A nanobody against a DUF4087 domain-containing protein

The starting design is a nanobody that sets all three of its CDR loops against a DUF4087 domain-containing protein from Gammaproteobacteria. Residues are numbered sequentially along each chain, with no antibody numbering scheme.

Target sequence: ALPAYSAQKVERRCGWFENPTPANVTLTDRDGTWEIATQGGYQANGDWPQLKPDQWIRTNRNYGYSCGCMTATADSDINRLDNLTKAVARPLAACRSDPALTEPEHPLASMSSAKSV

Starting nanobody: QVKLEESGGGSVQTGGSLRLTCAASGRTYMFPAMGWFRQAPGKEREFVSGIARNRDDTGYADSVKGRFTISRDNAKNTVDLQMNSLKPEDTAIYYCAASGSIRISTDPEDWDYWGQGTQVTVSS

In silico complex, binder last:
């Protein structure tokens, strides 16, 4: 008999890496929105992306999103990522120029504020 | 309820070392960011160091770079600050902080949870 092998595969995925609310973290790519963490629940293992100041868009206080890629075990039955490796933040243009992606919408609070560091 | 508890504070001579530990309890999830702030008498609370879910994603105030090292143990839900080559200017109450944001911020107002603080005193 065949061994009970998971259908999960290690994949390289790129898209919008989002932390819009406390401890809720996703990657949204052409195939959909993938869970990385949920407040009070799931948290992916592995090396999450290091963030760069000029590549982060604030949507509310210190929450926001960036463009990124990561290698992960993907469970397409529940749209969840695990075992993150080689996670990198990318220039925002990399996601903005991809017609398969839609940039996250956000409240206008950050747009009404003066830019600061 | 979330509780952050600092330990390891105390008194040392200039040039000495201390290790601070912060333990988070009361929740089952690990905070995306944890860090340390400090406040000396008559001064505002200032950022010392922070660490993200990715343990290589760290930040340090310029005044402590090369002397202090932050680390975290995700299994124990703790964060440590190793403080070497201590100076009298490092004397302060040190506060552990935690945030639901994956981005480390130097602004105290961006941090959601705080410990009670632990005193570090460095004598000449």
């Amino acid at each position: 008999a065949l061994p009970a092998y998971s259908a999960q595969k290690v994949e390289r995925r790129c898209g919008w890496f989002e932390n819009p609310t406390p401890a809720n973290v996703t990657l949204t790519d052409r195939d959909g929105t993938w869970e990385i963490a949920t407040q009070g629940g799931y948290q992916a293992n592995g090396d999450w992306p290091q963030l760069k100041p000029d590549q982060w868009i604030r949507t509310n206080r210190n929450y926001g999103y960036s463009c990124g890629c990561m290698t992960a075990t993907a469970d397409s039955d529940i749209n969840r990522l695990d075992n993150l490796t080689k996670a990198v933040a990318r220039p925002l243009a990399a996601c903005r120029s991809d017609p398969a992606l839609t940039e996250p919408e956000h409240p206008l609070a950050s747009m009404s504020s003066a830019k600061s560091v | 309820q979330v509780k952050l508890e600092e330990s390891g504070g105390g008194s040392v001579q200039t040039g000495g070392s201390l290790r601070l530990t912060c333990a988070a309890s009361g929740r089952t999830y690990m905070f995306p960011a944890m860090g340390w702030f400090r406040q000396a008498p008559g001064k505002e609370r200032e950022f010392v160091s922070g660490i993200a879910r990715n343990r290589d994603d760290t930040g340090y105030a310029d005044s402590v770079k090369g002397r202090f090292t932050i680390s975290r143990d995700n299994a124990k839900n703790t964060v440590d600050l190793q403080m070497n080559s201590l100076k009298p200017e490092d004397t302060a109450i040190y506060y552990c902080a935690a945030s639901g944001s994956i981005r480390i911020s130097t602004d105290p107002e961006d941090w959601d949870y705080w410990g009670q603080g632990t005193q570090v005193t460095v004598s000449s």

In CDR1, the binder's Y29 lies against target A23, Q39 and G40. In CDR2, its R53 and N54 hydrogen-bond to the backbone of target A44 and W48, respectively. CDR3 places I102 among target F17, N19, W48, L51 and W56, while S101, R103, D110 and D112 gather around target R61, N62 and Y63. All structures and binding outcomes described here are computed, not measured.

The first mutant carries S101R, which is predicted to make binding much weaker. The binder's serine hydrogen-bonds to target N62 and fits against Y63. With arginine, the binder cannot be placed reliably, which suggests that a long, charged side chain does not fit here.

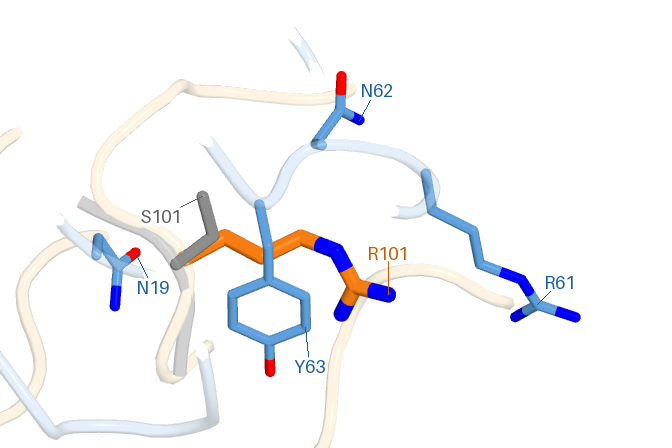
S101R near target N19, R61, N62 and Y63, with the old side chain in gray, the new one in orange and target residues in blue. These views use one predicted model apiece and draw its polar contacts as dashes; the description keeps to bonds found in a majority of the models.

With P32F in place, the binder is predicted to outbind the starting design. Proline only grazes target A23, whereas phenylalanine reaches A23, V25, A37, Q43 and W48. The ring probably fills a largely nonpolar space that proline leaves open. Nearby, the binder's Y29 shifts toward target G41. P32F is carried forward.

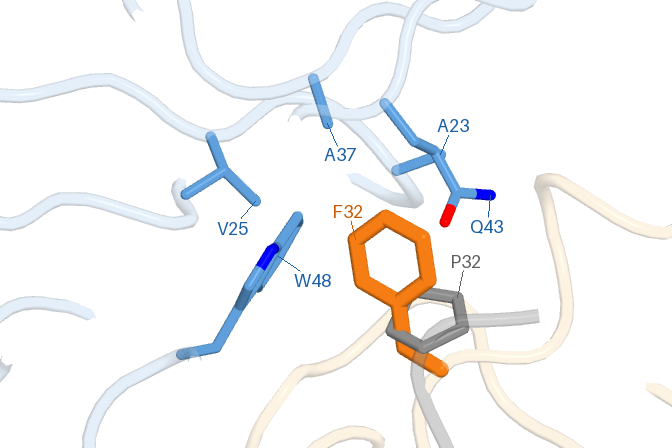
P32F with target A23, V25, A37, Q43 and W48.

For D56Q, the predicted effect on binding is negligible. A backbone hydrogen bond from this CDR2 position to target Q50 gives way to simple contact, while the binder's D57 picks up a bond to Q50. The exchange may roughly balance, and aspartate stays.

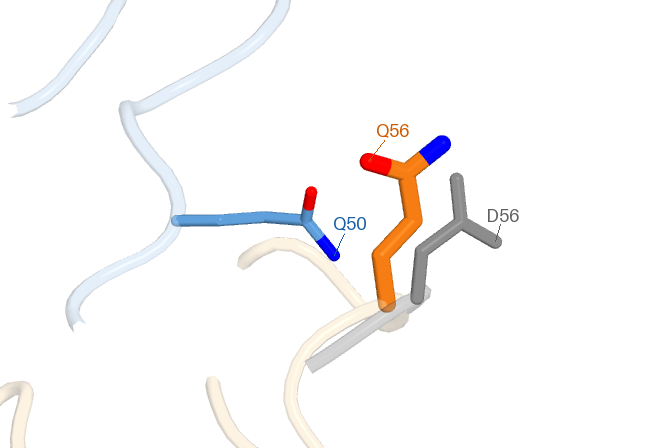
D56Q beside target Q50.

The D107E mutant keeps its predicted affinity. This CDR3 aspartate has no consistent partner, and the longer glutamate only brushes target K115, so little changes. The substitution is not kept.

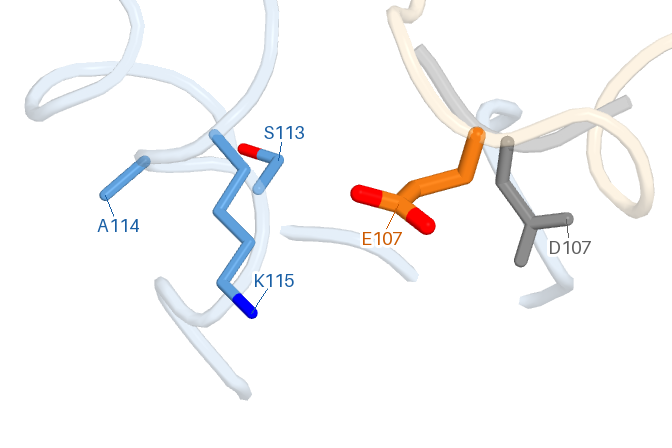
D107E near target S113, A114 and K115.

Together, Y29N, S101N and R103K are predicted to reduce affinity sharply. N29 loses the tyrosine's contact with target Q39, N101 bonds to the backbone of target Y63 instead of N62, and K103 keeps the arginine's contacts. The binder's D110 also loses a salt bridge to target R58. No single substitution can be blamed, and all are dropped.

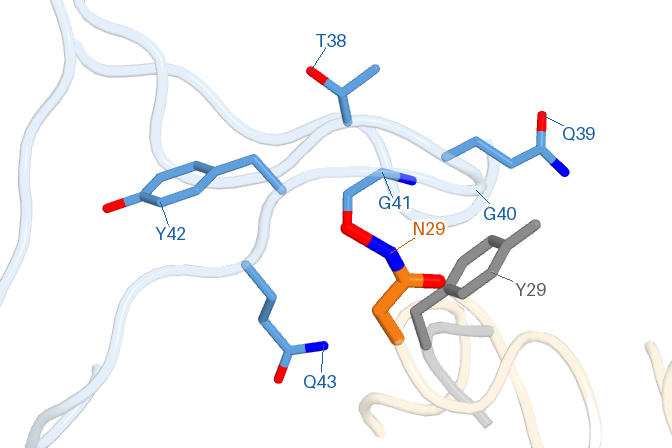
Y29N beside target Q39, G40, G41 and Q43.

It would seem from the model that D56T leaves affinity where it was. Threonine hardly reaches target Q50, and the binder's D57 again gains a hydrogen bond to it. Position 56 looks tolerant, and the design is unchanged.

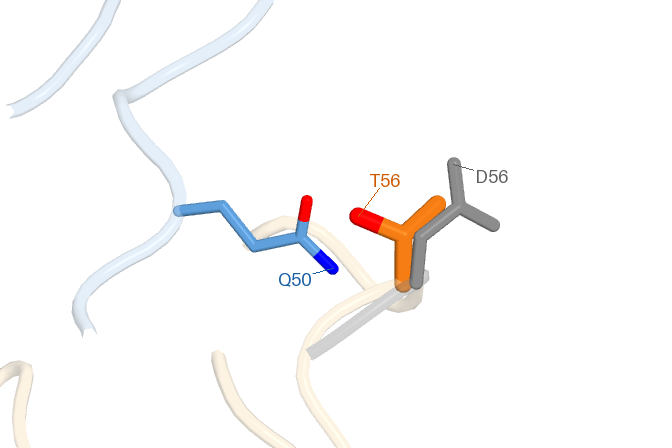
D56T beside target Q50.

On this prediction, I102W would make binding weaker. Tryptophan keeps the backbone bond to target N19 and adds contacts with V25 and P49, but no longer rests against N19 or W56. The hydrophobic pocket probably cannot seat so large a ring comfortably. Isoleucine stays.

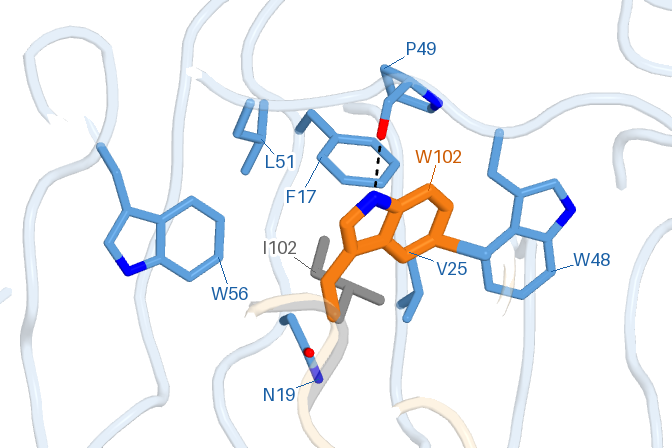
I102W among target F17, N19, V25, W48, P49, L51 and W56.

With F32Y, D56N and D57N in place, the modelled binder matches the best design so far. Y32 gains a hydrogen bond to target Q43 but loses touch with V25 and A37. N56 has no lasting contact, while N57 bonds to target Q50. Gains and losses may cancel, and none of the three is kept.

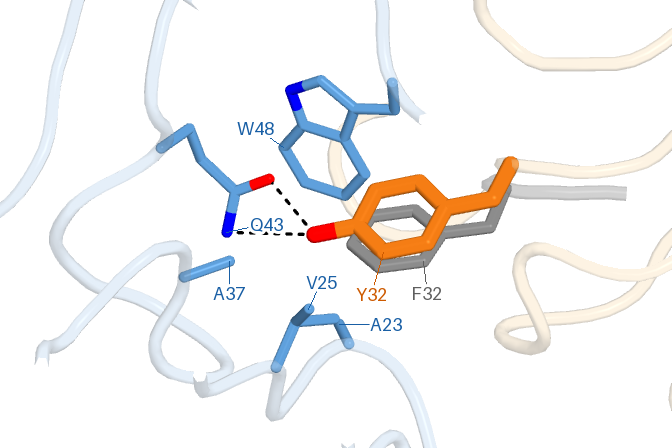
F32Y with target A23, V25, A37, Q43 and W48.

The computed effect of N54S on binding is essentially nil. The asparagine's hydrogen bond to the backbone of target W48 disappears, and serine just skims Q50. That bond seems dispensable, though the design retains asparagine.

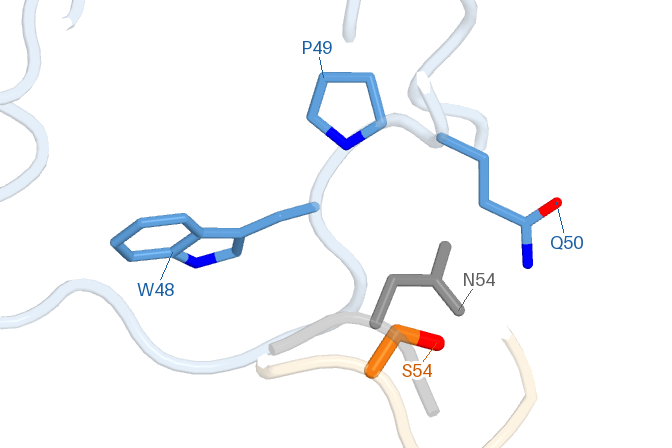
N54S near target W48, P49 and Q50.

The mutant combining F32P, N54S and R103L loses much of its predicted affinity. Returning to proline gives up the ring's contacts with target V25, A37, Q43 and W48. S54 rests against target D47, and L103 preserves the contacts with target L51, W56 and N62. Losing phenylalanine probably contributes, given the earlier P32F result, but the leucine's share is unknown. The set is discarded.

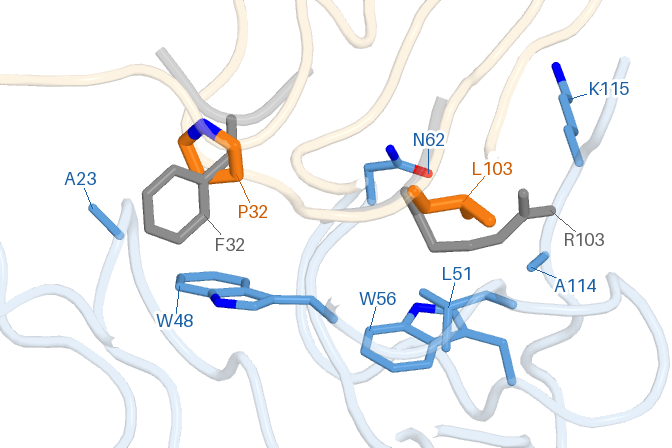
R103L and F32P with target A23, W48, L51, W56 and N62.

S101R, now tried alongside F32, is predicted to cut affinity severely. The serine's bond to the backbone of target N62 and its fit against Y63 are again replaced by an uncertain binding arrangement. The improved CDR1 apparently cannot compensate, so serine stays.

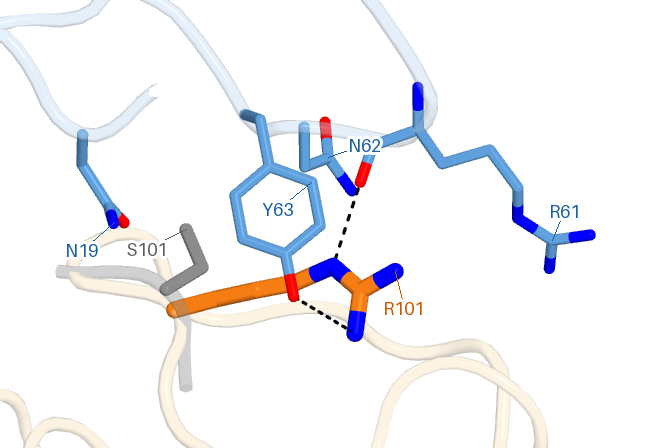
S101R near target N19, R61, N62 and Y63.

R53K would seem to leave the modelled affinity unchanged. Lysine loses the arginine's bond to the backbone of target A44, but still bonds to Q43 and lies against W48. Either long, basic side chain appears to serve, and arginine is retained.

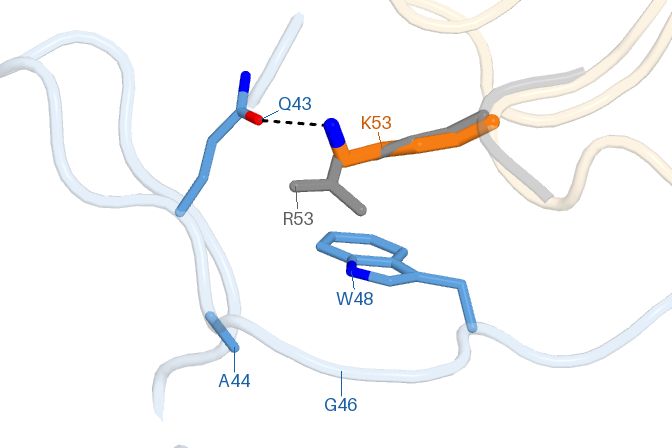
R53K with target Q43, A44, G46 and W48.

On this prediction, I104L would make binding no different. Both isomers make only glancing contact with target N62, so their shape probably matters little. Isoleucine remains.

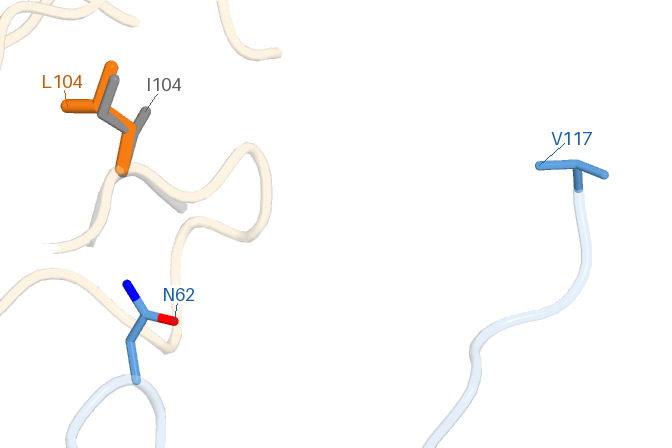
I104L near target N62 and V117.

With I102V in place, the binder is expected to outbind the best design so far. Valine touches the same target residues as isoleucine and keeps the backbone bond to N19, while the binder's R103 gains contact with target P53. These contacts do not clearly explain the gain. Taken with the tryptophan result, it suggests that the pocket prefers a compact side chain. I102V joins P32F in the design.

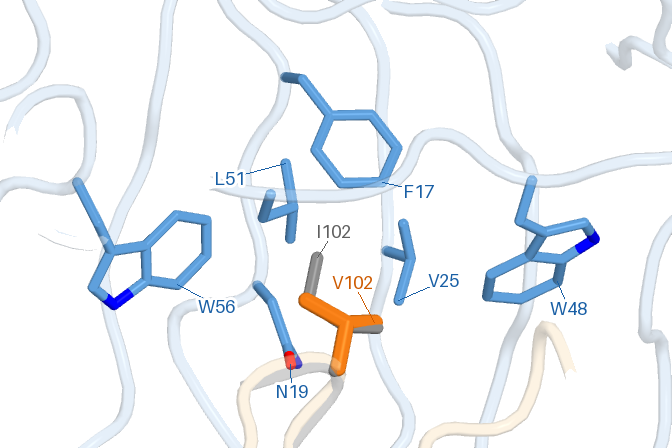
I102V among target F17, N19, V25, W48, L51 and W56.

For R53S, the predicted effect on binding is unfavorable. Serine scarcely reaches target Q43, and the hydrogen bonds to Q43 and A44 go, along with the contact with W48. Since lysine was tolerated, the position seems to need length and a polar, perhaps positive, tip. Arginine stays.

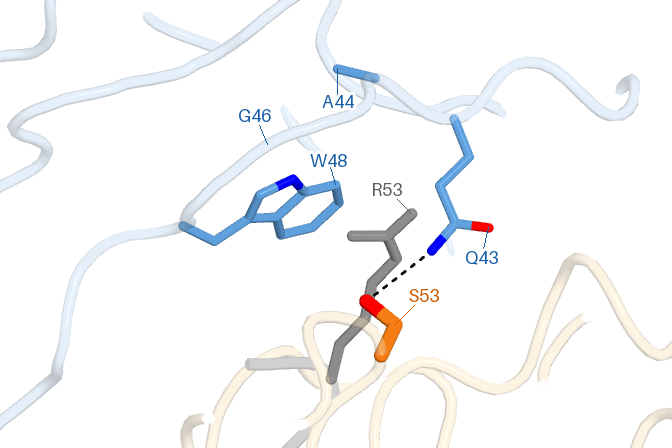
R53S with target Q43, A44, G46 and W48.

The mutant with G59P, S101Y and R103D suffers a large drop in predicted affinity. Position 59 has little contact before or after. Y101 spreads onto target L51 and W56 but loses the serine's bond to N62, and D103 gives up target P53, W56 and N62, keeping only L51. Bulk at 101 and an acid beside a hydrophobic patch are both plausible causes, though they cannot be separated. None is kept.

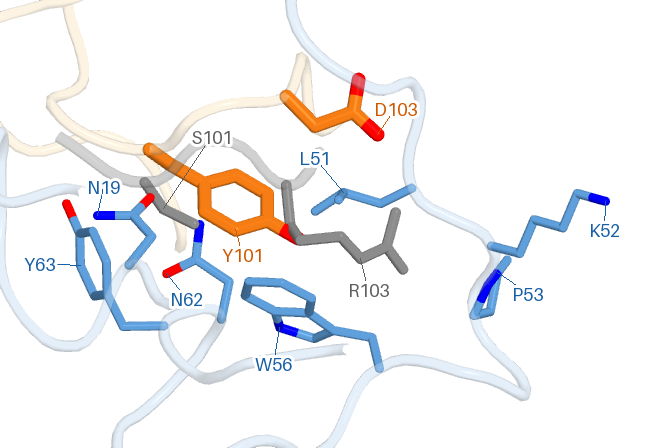
S101Y and R103D with target L51, P53, W56, N62 and Y63.

The combination of D57L, S105I and D110F is computed to be strongly affinity-reducing. L57 loses a hydrogen bond to the backbone of target L51, and F110 cannot form the salt bridge to target R58. The binder's S101 and R103 also lose their bonds to target N62. New contacts from I105 to target S116 and from F110 to target A114 apparently do not repay these polar losses. All three are dropped.

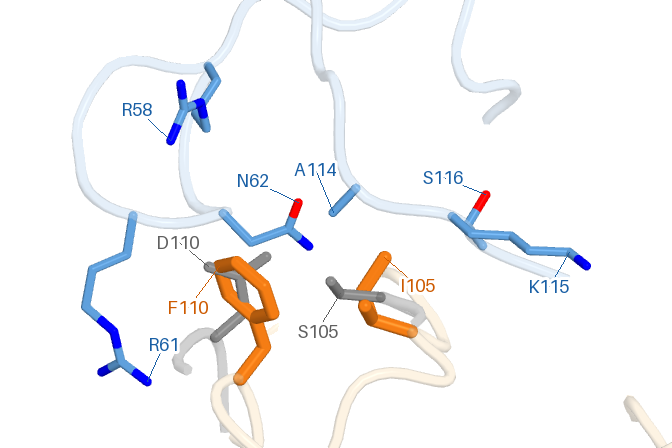
D110F and S105I near target R58, R61, N62, A114 and S116.

It would seem that R103P, D107K and D112E together leave the predicted affinity higher. P103 still rests on target L51 and W56 and keeps the backbone bond to N62. E112 gives up the salt bridge to target R61 but keeps its bond to Y63 and now lies against that ring. K107 sits near target R58, normally an unfavorable pairing of like charges. The contacts do not readily explain the gain. Proline may stiffen CDR3 in a useful shape, but no substitution can be credited individually. All three are carried forward.

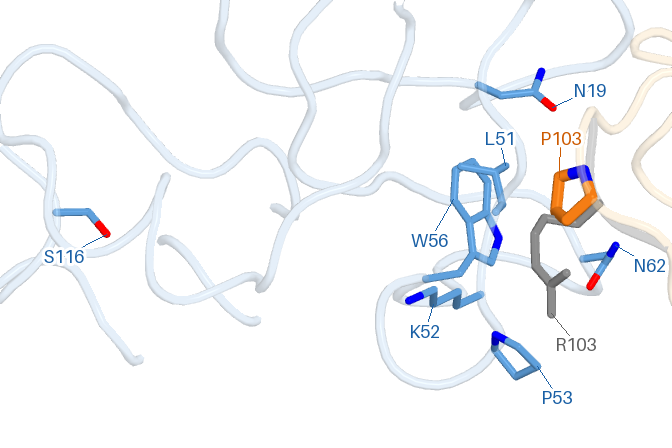
R103P near target N19, L51, P53, W56 and N62.

The best design overall therefore carries P32F, I102V, R103P, D107K and D112E. Its interface is modelled with confidence, and it is predicted to bind far better than the starting design.

Final nanobody: QVKLEESGGGSVQTGGSLRLTCAASGRTYMFFAMGWFRQAPGKEREFVSGIARNRDDTGYADSVKGRFTISRDNAKNTVDLQMNSLKPEDTAIYYCAASGSVPISTKPEDWEYWGQGTQVTVSS

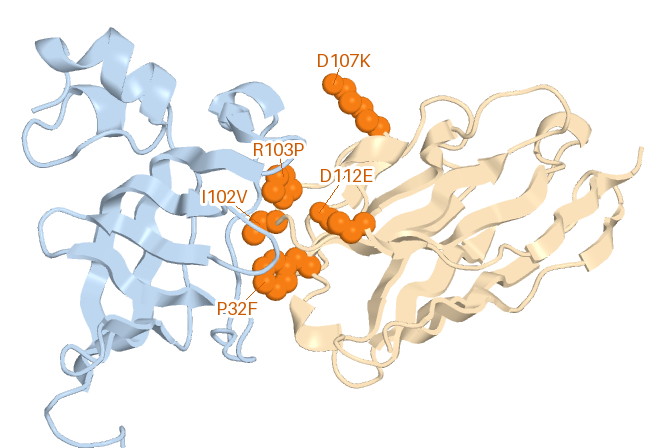
The whole final complex, with the target in pale blue, the binder in pale orange and the side chains that differ from the start as orange spheres.

Against this target, the predictions favor nonpolar side chains of the proper size at two sites. Binder position 32 does well with an aromatic ring, such as phenylalanine, against target A23, V25, A37 and W48. Position 102 prefers compact valine in the pocket formed by target F17, N19, W48 and L51, and tryptophan is best avoided there.

Around these sites, the predictions favor a long, basic residue at binder position 53, reaching target Q43 and W48, and a small serine at 101, beside target N62 and Y63. Short serine at 53 and arginine at 101 each do harm on their own. With less certainty, since the evidence comes from combined substitutions, they support proline at 103 against target L51 and W56, aspartate at 110 facing target R58, and polar rather than greasy residues at 57 and 105. Binder positions 54, 56, 104 and 107 tolerate the single substitutions tried and seem to carry little of the interface.